Engineer: The target is a globin from Propionibacteriaceae, with this sequence: MLGTADAYDAQSYFDKVGGHDTFAKLIGVFFDGVKDDPELLAMYSHDMVGAEERLLQFFEQYWGGPMTYSRTRGAPRLKMRHMPYKVTPRMRDHWLGCMHRAVTSVELPAEEEFWMRDYIERAADFLVNADE

The starting design is a 65-residue minibinder: SEDPFEKFKKEFKYLKENFGDEVAKEFLKKIYRQLGILEPDEFFEGYSPDELMDDLDDKLMDMFR

Predicted structure:
């Protein structure tokens, strides 16, 4: 199941770790890694600026920050946004490599680091949708 | 082992087919919340379970692409 365990309040996380500045650094370092990984770059290359903005907003909202992601997504983009992206175990591993390095870079307190790493592992596994 | 996303889709289909649209929607609401996609209740009232499944799939991929 995606999300933090009942023993930890994800909604207080955002402020506790430094708010927007911490999340902006996390996602920025992640995308710096993407730029150096040709396979990941191919996945994001059509709209890198938009992808970075969306991922930042998503992470901030998940961890108790502003509700910008939900507010700006608007109505469901049904059928018109049907685009099959392949997320293979190999692609998951590349994504996780970049994300774990980004988590290291923001120097989170130990408990918050644990829960962030737990979340990104479970999210990445959940989104695998293709075989090699 | 089975992909978690495929397992999720199978459970959604099972709930919809055996327990109806409202049970399927409540299941999807839980997944939206667990993924941090916080929509107001009236959002869910405006769409069928299949439409919400498509929206969730789109938003999940939007998170990682």
């Amino acid at each position: 199941m995606l999300g933090t365990a009942d023993a930890y309040d994800a909604q207080s996380y955002f402020d506790k770790v430094g708010g927007h500045d911490t999340f902006a650094k996390l996602i920025g370092v992640f995308f710096d890694g993407v730029k150096d990984d040709p396979e990941l770059l191919a996945m994001y290359s059509h709209d890198m600026v938009g992808a970075e903005e969306r991922l930042l907003q998503f992470f901030e909202q998940y961890w108790g920050g502003p509700m910008t992601y939900s507010r700006t997504r608007g109505a469901p983009r049904l059928k018109m946004r049907h685009m099959p992206y392949k997320v293979t175990p190999r692609m998951r591993d590349h994504w996780l490599g970049c994300m774990h390095r980004a988590v290291t870079s923001v120097e989170l307190p130990a408990e918050e680091e644990f829960w962030m790493r737990d979340y990104i592992e479970r999210a990445a596994d959940f989104l695998v949708n293709a075989d090699e | 082992s089975e992909d978690p996303f495929e397992k999720f889709k199978k459970e959604f289909k099972y709930l919809k087919e055996n327990f109806g649209d409202e049970v399927a929607k409540e299941f999807l609401k839980k997944i939206y919340r667990q993924l941090g996609i916080l929509e107001p209740d009236e959002f869910f009232e405006g769409y069928s379970p299949d439409e919400l499944m498509d929206d969730l799939d789109d938003k999940l991929m939007d998170m990682f692409r």

What does the site look like?

Analyst: The target's helices present hydrophobic residues such as Phe58, Trp95, Phe126 and Leu127. Arg54, Arg73 and Arg77 supply positive charge, and a loop runs from Val128 to the acidic Asp131. Every structure and binding outcome here is a prediction from a modelled interface, and none is measured.

Engineer: What does mutating the binder's Asp3 to Lys do?

Analyst: Asp3 sits in the opening loop, with no assignable contacts because the starting design has no reliable placement on the target. The mutation is predicted to improve binding, making this mutant the current lead. Lys3 lies along target residues Val128 to Asp131 and forms a salt bridge with Asp131, plausibly replacing repulsion with attraction.

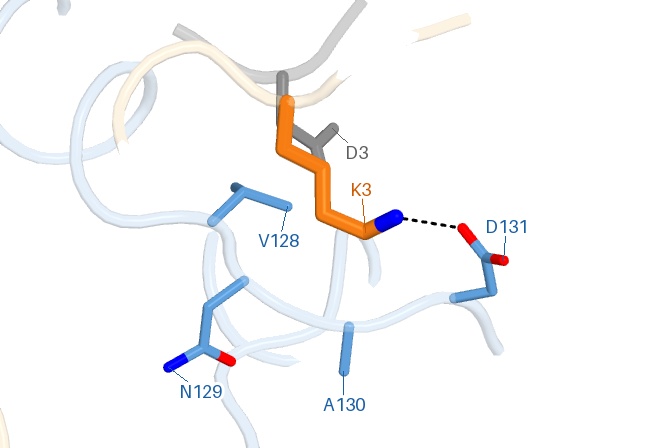
Asp3 to Lys beside target Val128 to Asp131, with the old side chain gray, the new one orange and target residues blue. Throughout, dashed lines are the polar contacts of just the one model drawn; the text counts only contacts that most of the models share.

Engineer: How about Phe5 to Asn, Glu39 to Tyr and Asp58 to Trp together?

Analyst: Phe5, in helix 1, rests on target Phe126, and loop residue Glu39 grazes target Ser70 and Gly74. Asp58, in helix 4, pairs with target Arg73 and Arg77 and touches His82. The combination is predicted to impair binding, and no dependable placement remains. Losing an aromatic contact or the salt bridges could be responsible, but the effects cannot be separated.

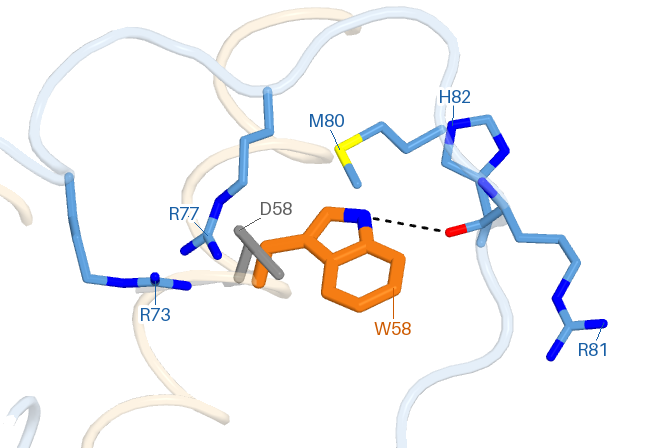
Asp58 to Trp, with target Arg73, Arg77 and His82.

Engineer: And Met63 to Phe?

Analyst: Met63, in helix 4, sits among target Phe58, Phe59, Trp95 and Leu127, its backbone hydrogen-bonded to Tyr44 and Trp95. Phe is predicted to strengthen binding and joins the current lead. It keeps those contacts and adds target Leu55 and Ala123, suggesting that the ring fills this hydrophobic pocket more fully.

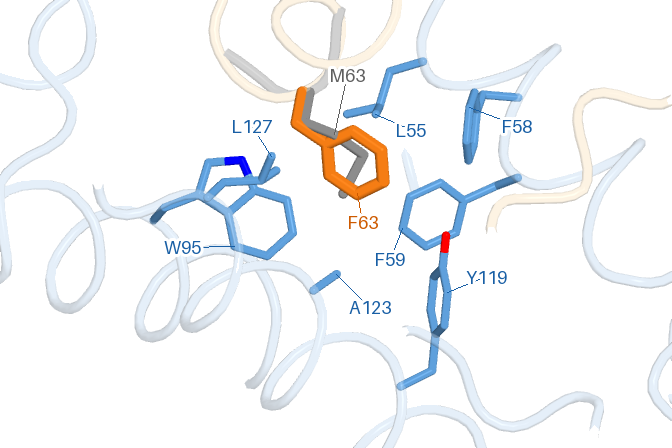
Met63 to Phe among target Leu55, Phe58, Phe59, Trp95, Ala123 and Leu127.

Engineer: What if that Phe63 becomes Glu?

Analyst: Replacing the ring in that pocket is predicted to weaken binding greatly. The binder no longer has a trustworthy pose, probably because burying a charge among nonpolar side chains is costly. Phe63 stays.

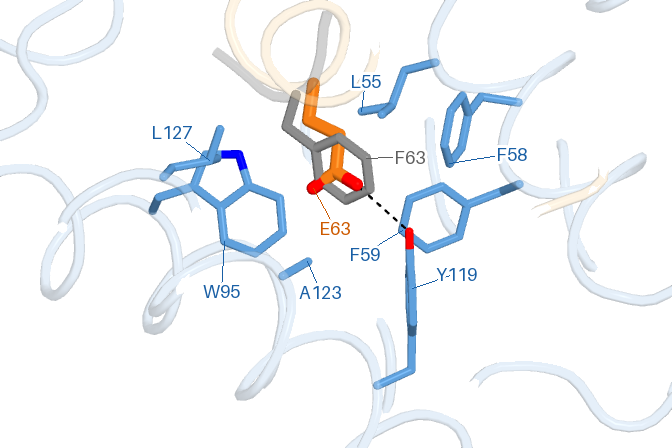
Phe63 to Glu among target Phe58, Phe59, Trp95 and Leu127.

Engineer: Next door, what about Phe64 to Leu?

Analyst: Phe64 contacts target Met43, Val87, Trp95 and Leu127. Leu is predicted to impair binding, so it is dropped. It gains a backbone hydrogen bond to target Tyr44 but keeps only Leu127 of the earlier partners. The smaller side chain seems unable to span the patch.

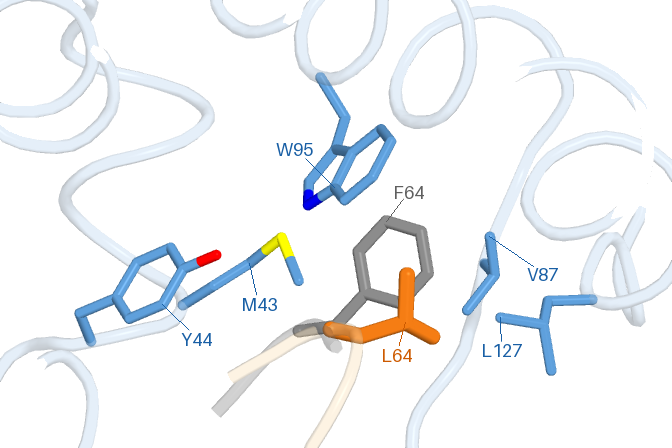
Phe64 to Leu, with target Met43, Tyr44, Val87, Trp95 and Leu127.

Engineer: How does Leu35 to Val fare?

Analyst: Leu35, in helix 2, touches target Leu2. Predicted binding is essentially unchanged, and the current lead stands. Val reaches the same residue, so the two appear to do the same job.

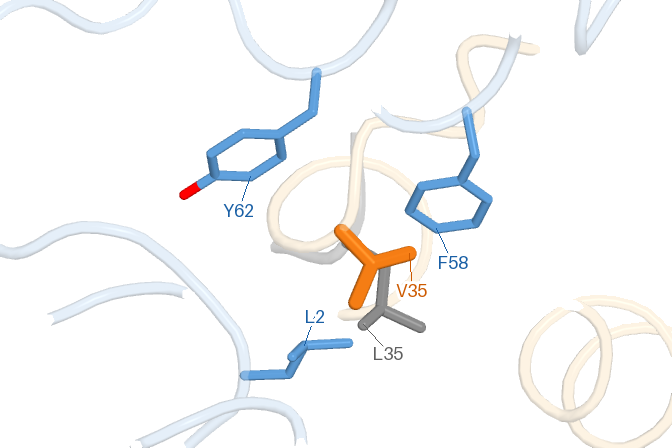
Leu35 to Val near target Leu2, Phe58 and Tyr62.

Engineer: And Leu60 to Ile?

Analyst: Leu60 leans from helix 4 onto target Leu127. This mutation is predicted to weaken binding and is left out. Ile still touches Leu127, so the contacts do not explain the loss, though side chains that branch near the backbone generally suit helices less well.

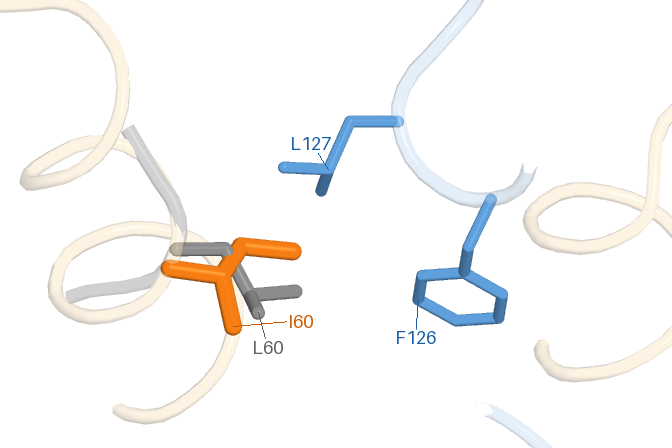
Leu60 to Ile beside target Phe126 and Leu127.

Engineer: What comes of combining Lys3 to Thr, Gln34 to Glu and Leu35 to Phe?

Analyst: Lys3 holds the salt bridge to target Asp131. In helix 2, Gln34 brushes target Leu2, Gly3 and Tyr62, while Leu35 touches Leu2. This mutant is predicted to improve binding greatly and becomes the current lead.

Thr3 trades the salt bridge for a hydrogen bond to the backbone of target Val128, Glu34 skims target Tyr62, and Phe35 meets target Phe58, Ala123 and Phe126. The binder's Phe5 gains target Leu127 and a backbone hydrogen bond with Val128, and its Ile31 gains target Phe126. Broader hydrophobic packing is a plausible cause, but no single mutation is isolated.

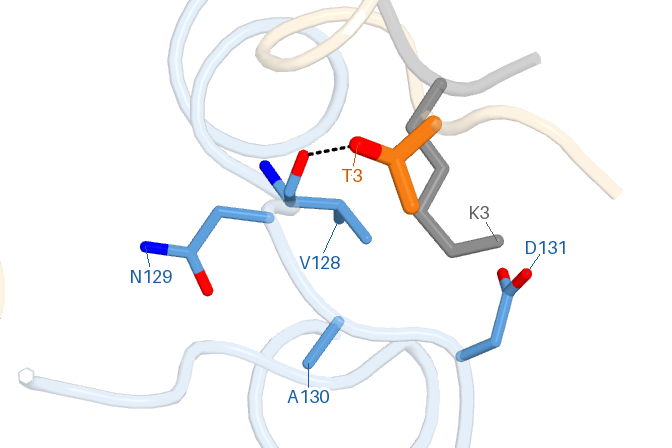
Lys3 to Thr beside target Val128 to Asp131.

Engineer: From there, what does Thr3 to Ser do?

Analyst: Thr3 lies against target Val128, Asn129 and Ala130. Binding is predicted to stay about level, and Thr remains. Ser loses the Ala130 contact but keeps the hydrogen bond to Val128, suggesting that the methyl group matters little.

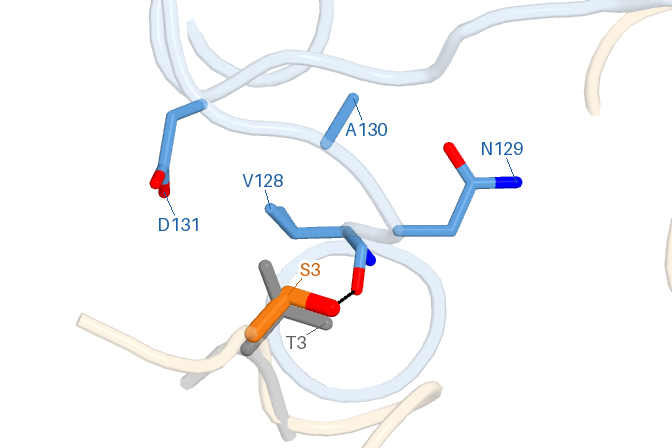
Thr3 to Ser beside target Val128 to Asp131.

Engineer: What about Asp54 to Tyr?

Analyst: Asp54, in helix 4, has no consistent target partner. The prediction is about the same binding, so the mutation is not carried forward. Tyr reaches target Leu78 and His82 and hydrogen-bonds to the Met80 backbone, but these added contacts bring no evident benefit.

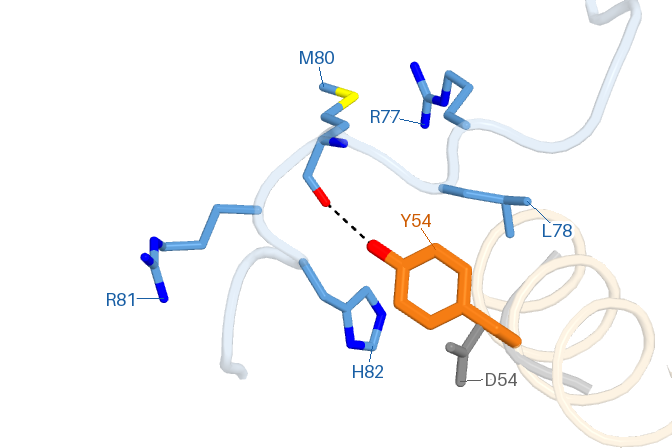
Asp54 to Tyr near target Leu78, Met80 and His82.

Engineer: Suppose Thr3 to Ser comes with Pro4 to Phe and Tyr47 to Leu?

Analyst: Thr3 bonds to target Val128, Pro4 in helix 1 touches target Phe126, and loop residue Tyr47 rests on target Pro76. Together the mutations are predicted to impair binding, and none is kept. Phe4 adds target Asp125 and Leu47 retains Pro76, but the binder's Phe5 loses target Leu127 and its backbone bond with Val128. Since Ser3 alone is neutral, the other mutations are likelier causes, perhaps through a shift in helix 1.

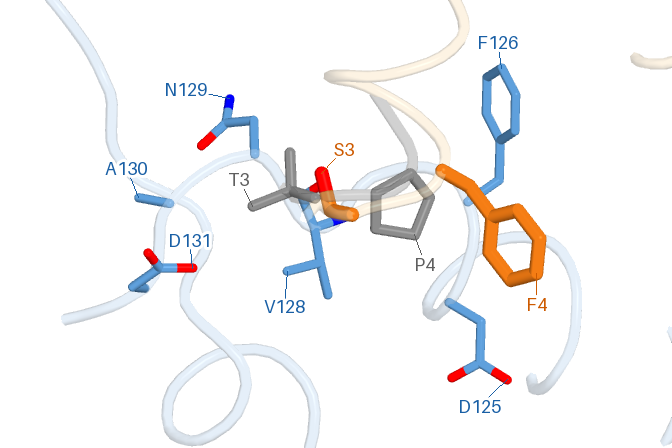
Thr3 to Ser and Pro4 to Phe, with target Asp125, Phe126 and Val128 to Asp131.

Engineer: And Thr3 to Lys by itself?

Analyst: Thr3 offers its hydrogen bond to target Val128. Restoring Lys is predicted to strengthen binding, and this becomes the current lead. The salt bridge with target Asp131 returns, while the binder's Pro4 and Glu6 pick up target Val128 and Asn129, respectively. Charge pairing probably helps, and the earlier large gain likely comes from position 34, 35 or both.

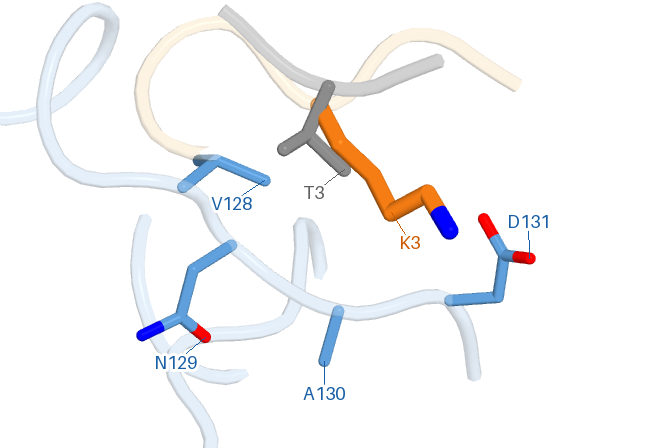
Thr3 to Lys beside target Val128 to Asp131.

Engineer: How do Lys3 to Thr, Ile31 to Ala and Gly46 to Ser do together?

Analyst: Lys3 pairs with target Asp131, Ile31 in helix 2 touches target Phe126, and Gly46 in helix 3 has no stable partner. The set is predicted to weaken binding sharply and is discarded. Thr3 again bonds to target Val128, while neither Ala31 nor Ser46 makes a lasting contact. Thr3 alone costs less, so lost packing at position 31 may add to the damage, although Ser46 could too.

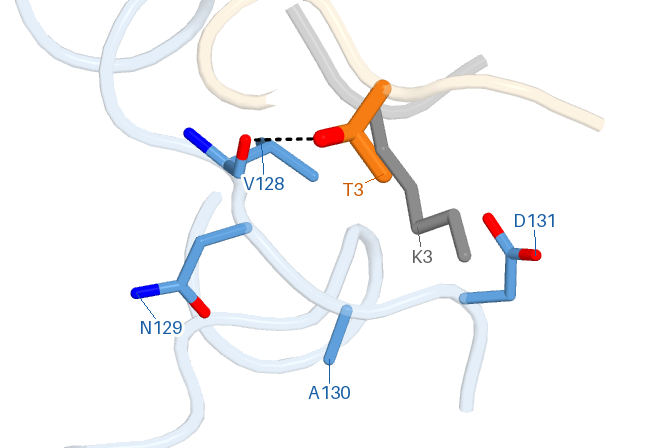
Lys3 to Thr, with target Val128, Asn129, Ala130 and Asp131.

Engineer: What happens with Ile37 to Phe?

Analyst: Ile37 contacts target Phe58 from a loop. Phe is predicted to impair binding severely, so Ile stays. The ring adds target Tyr69, but the binder's Pro4 and Phe5 lose contacts with the target's Val128 loop, and its Lys59 approaches the like-charged target Arg73. The extra bulk may push the binder out of position.

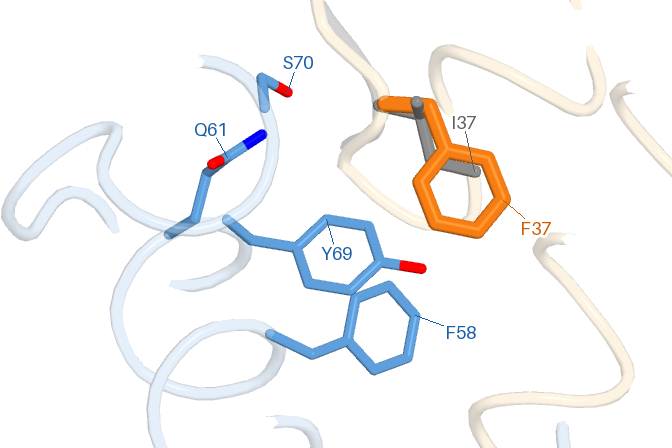
Ile37 to Phe near target Phe58, Gln61, Tyr69 and Ser70.

Engineer: And Arg65 to Ser?

Analyst: The binder's terminal Arg65 touches target Tyr85, hydrogen-bonds through its backbone to Arg54, and lies near the positive Arg73 and Arg77. No real change in binding is predicted, and Arg remains. Ser keeps both contacts without the charge, suggesting that the repulsion costs little.

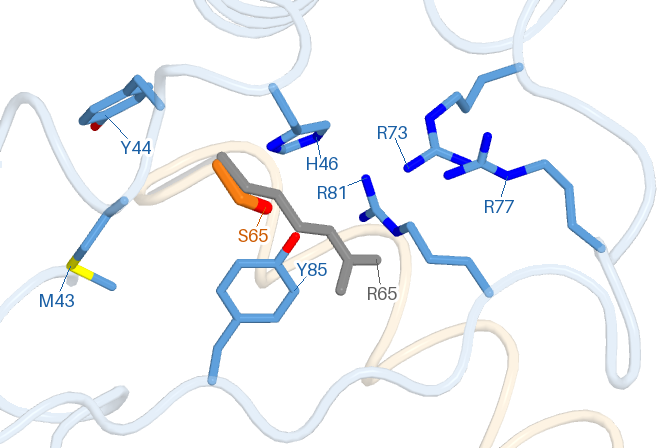
Arg65 to Ser near target Arg73, Arg77 and Tyr85.

Engineer: What about Lys3 to Asn, Ile31 to Thr and Tyr47 to Phe?

Analyst: On the target, Lys3 pairs with Asp131, Ile31 touches Phe126, and Tyr47 covers Pro76 and Leu78. This mutant is predicted to weaken binding, leaving the current lead in place. Asn3 makes a hydrogen bond to Asp131 in place of the salt bridge, Thr31 still meets Phe126, and Phe47 loses Leu78. Several small losses may be adding up.

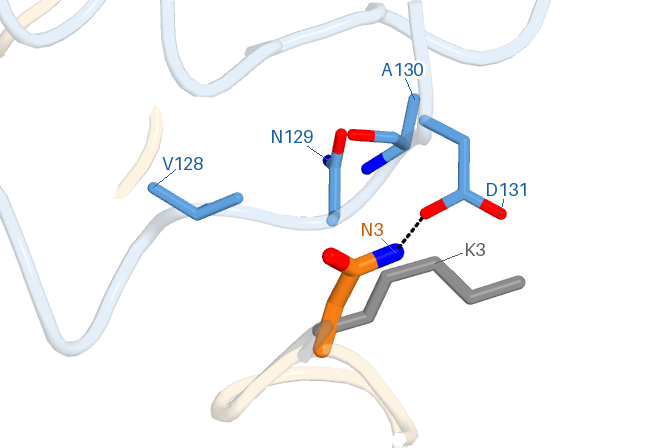
Lys3 to Asn beside target Val128 to Asp131.

Engineer: And Ile37 to Tyr, Asp58 to Tyr and Leu60 to Val?

Analyst: Ile37 touches target Phe58, Asp58 pairs with target Arg73 and Arg77, and Leu60 meets target Leu127. These mutations are predicted to impair binding greatly and are not kept. Tyr37 adds target Tyr69, Val60 adds target Tyr85, and Tyr58 contacts both arginines without salt bridges. The binder's Phe35 also loses target Phe58. Lost charge pairing could contribute, as could bulk at 37 and branching at 60, echoing the single mutants there.

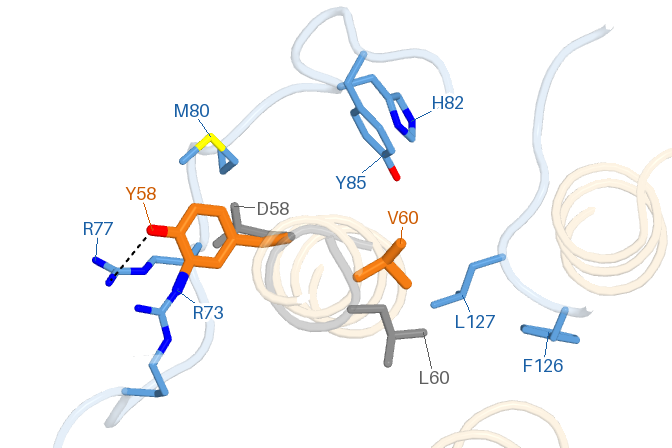
Asp58 to Tyr and Leu60 to Val, with target Arg73, Arg77, Tyr85 and Leu127.

Engineer: Which design ranks best overall?

Analyst: The one carrying Asp3 to Lys, Gln34 to Glu, Leu35 to Phe and Met63 to Phe, which is predicted to bind far better than the start: SEKPFEKFKKEFKYLKENFGDEVAKEFLKKIYREFGILEPDEFFEGYSPDELMDDLDDKLMDFFR

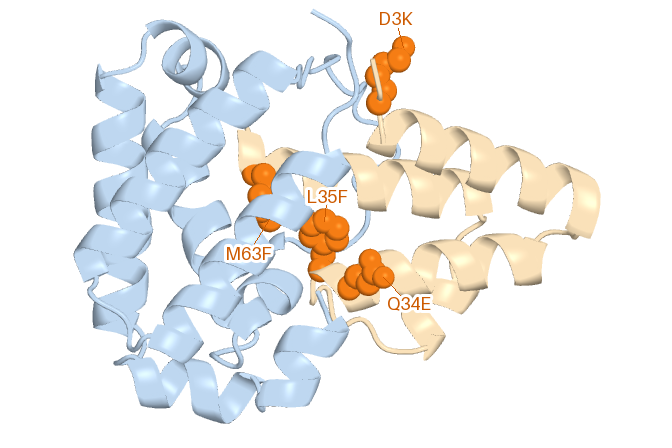
The whole final complex, with the target pale blue, the binder pale orange and side chains that differ from the start as orange spheres.

Engineer: So what does this target want from a binder?

Analyst: The predictions favor aromatic rings on its hydrophobic surfaces: Phe63 in the pocket lined by target Phe58, Phe59 and Trp95, and Phe64 against target Met43 and Val87. The binder's Phe5, Ile31 and Phe35 gather around target Phe126, though support for them comes from combined mutations. Complementary charges flank this packing. Lys is favored at position 3, facing target Asp131, and in the model the binder's Asp58 and Asp62 pair with the target's arginines.

The predictions disfavor a buried charge at 63, a smaller side chain at 64, an aromatic ring at 37 and branching near the backbone at 60. Extra contacts alone are not enough, and the favored designs fill the hydrophobic site while keeping the binder's opening residues seated on the target's Val128 to Asp131 loop.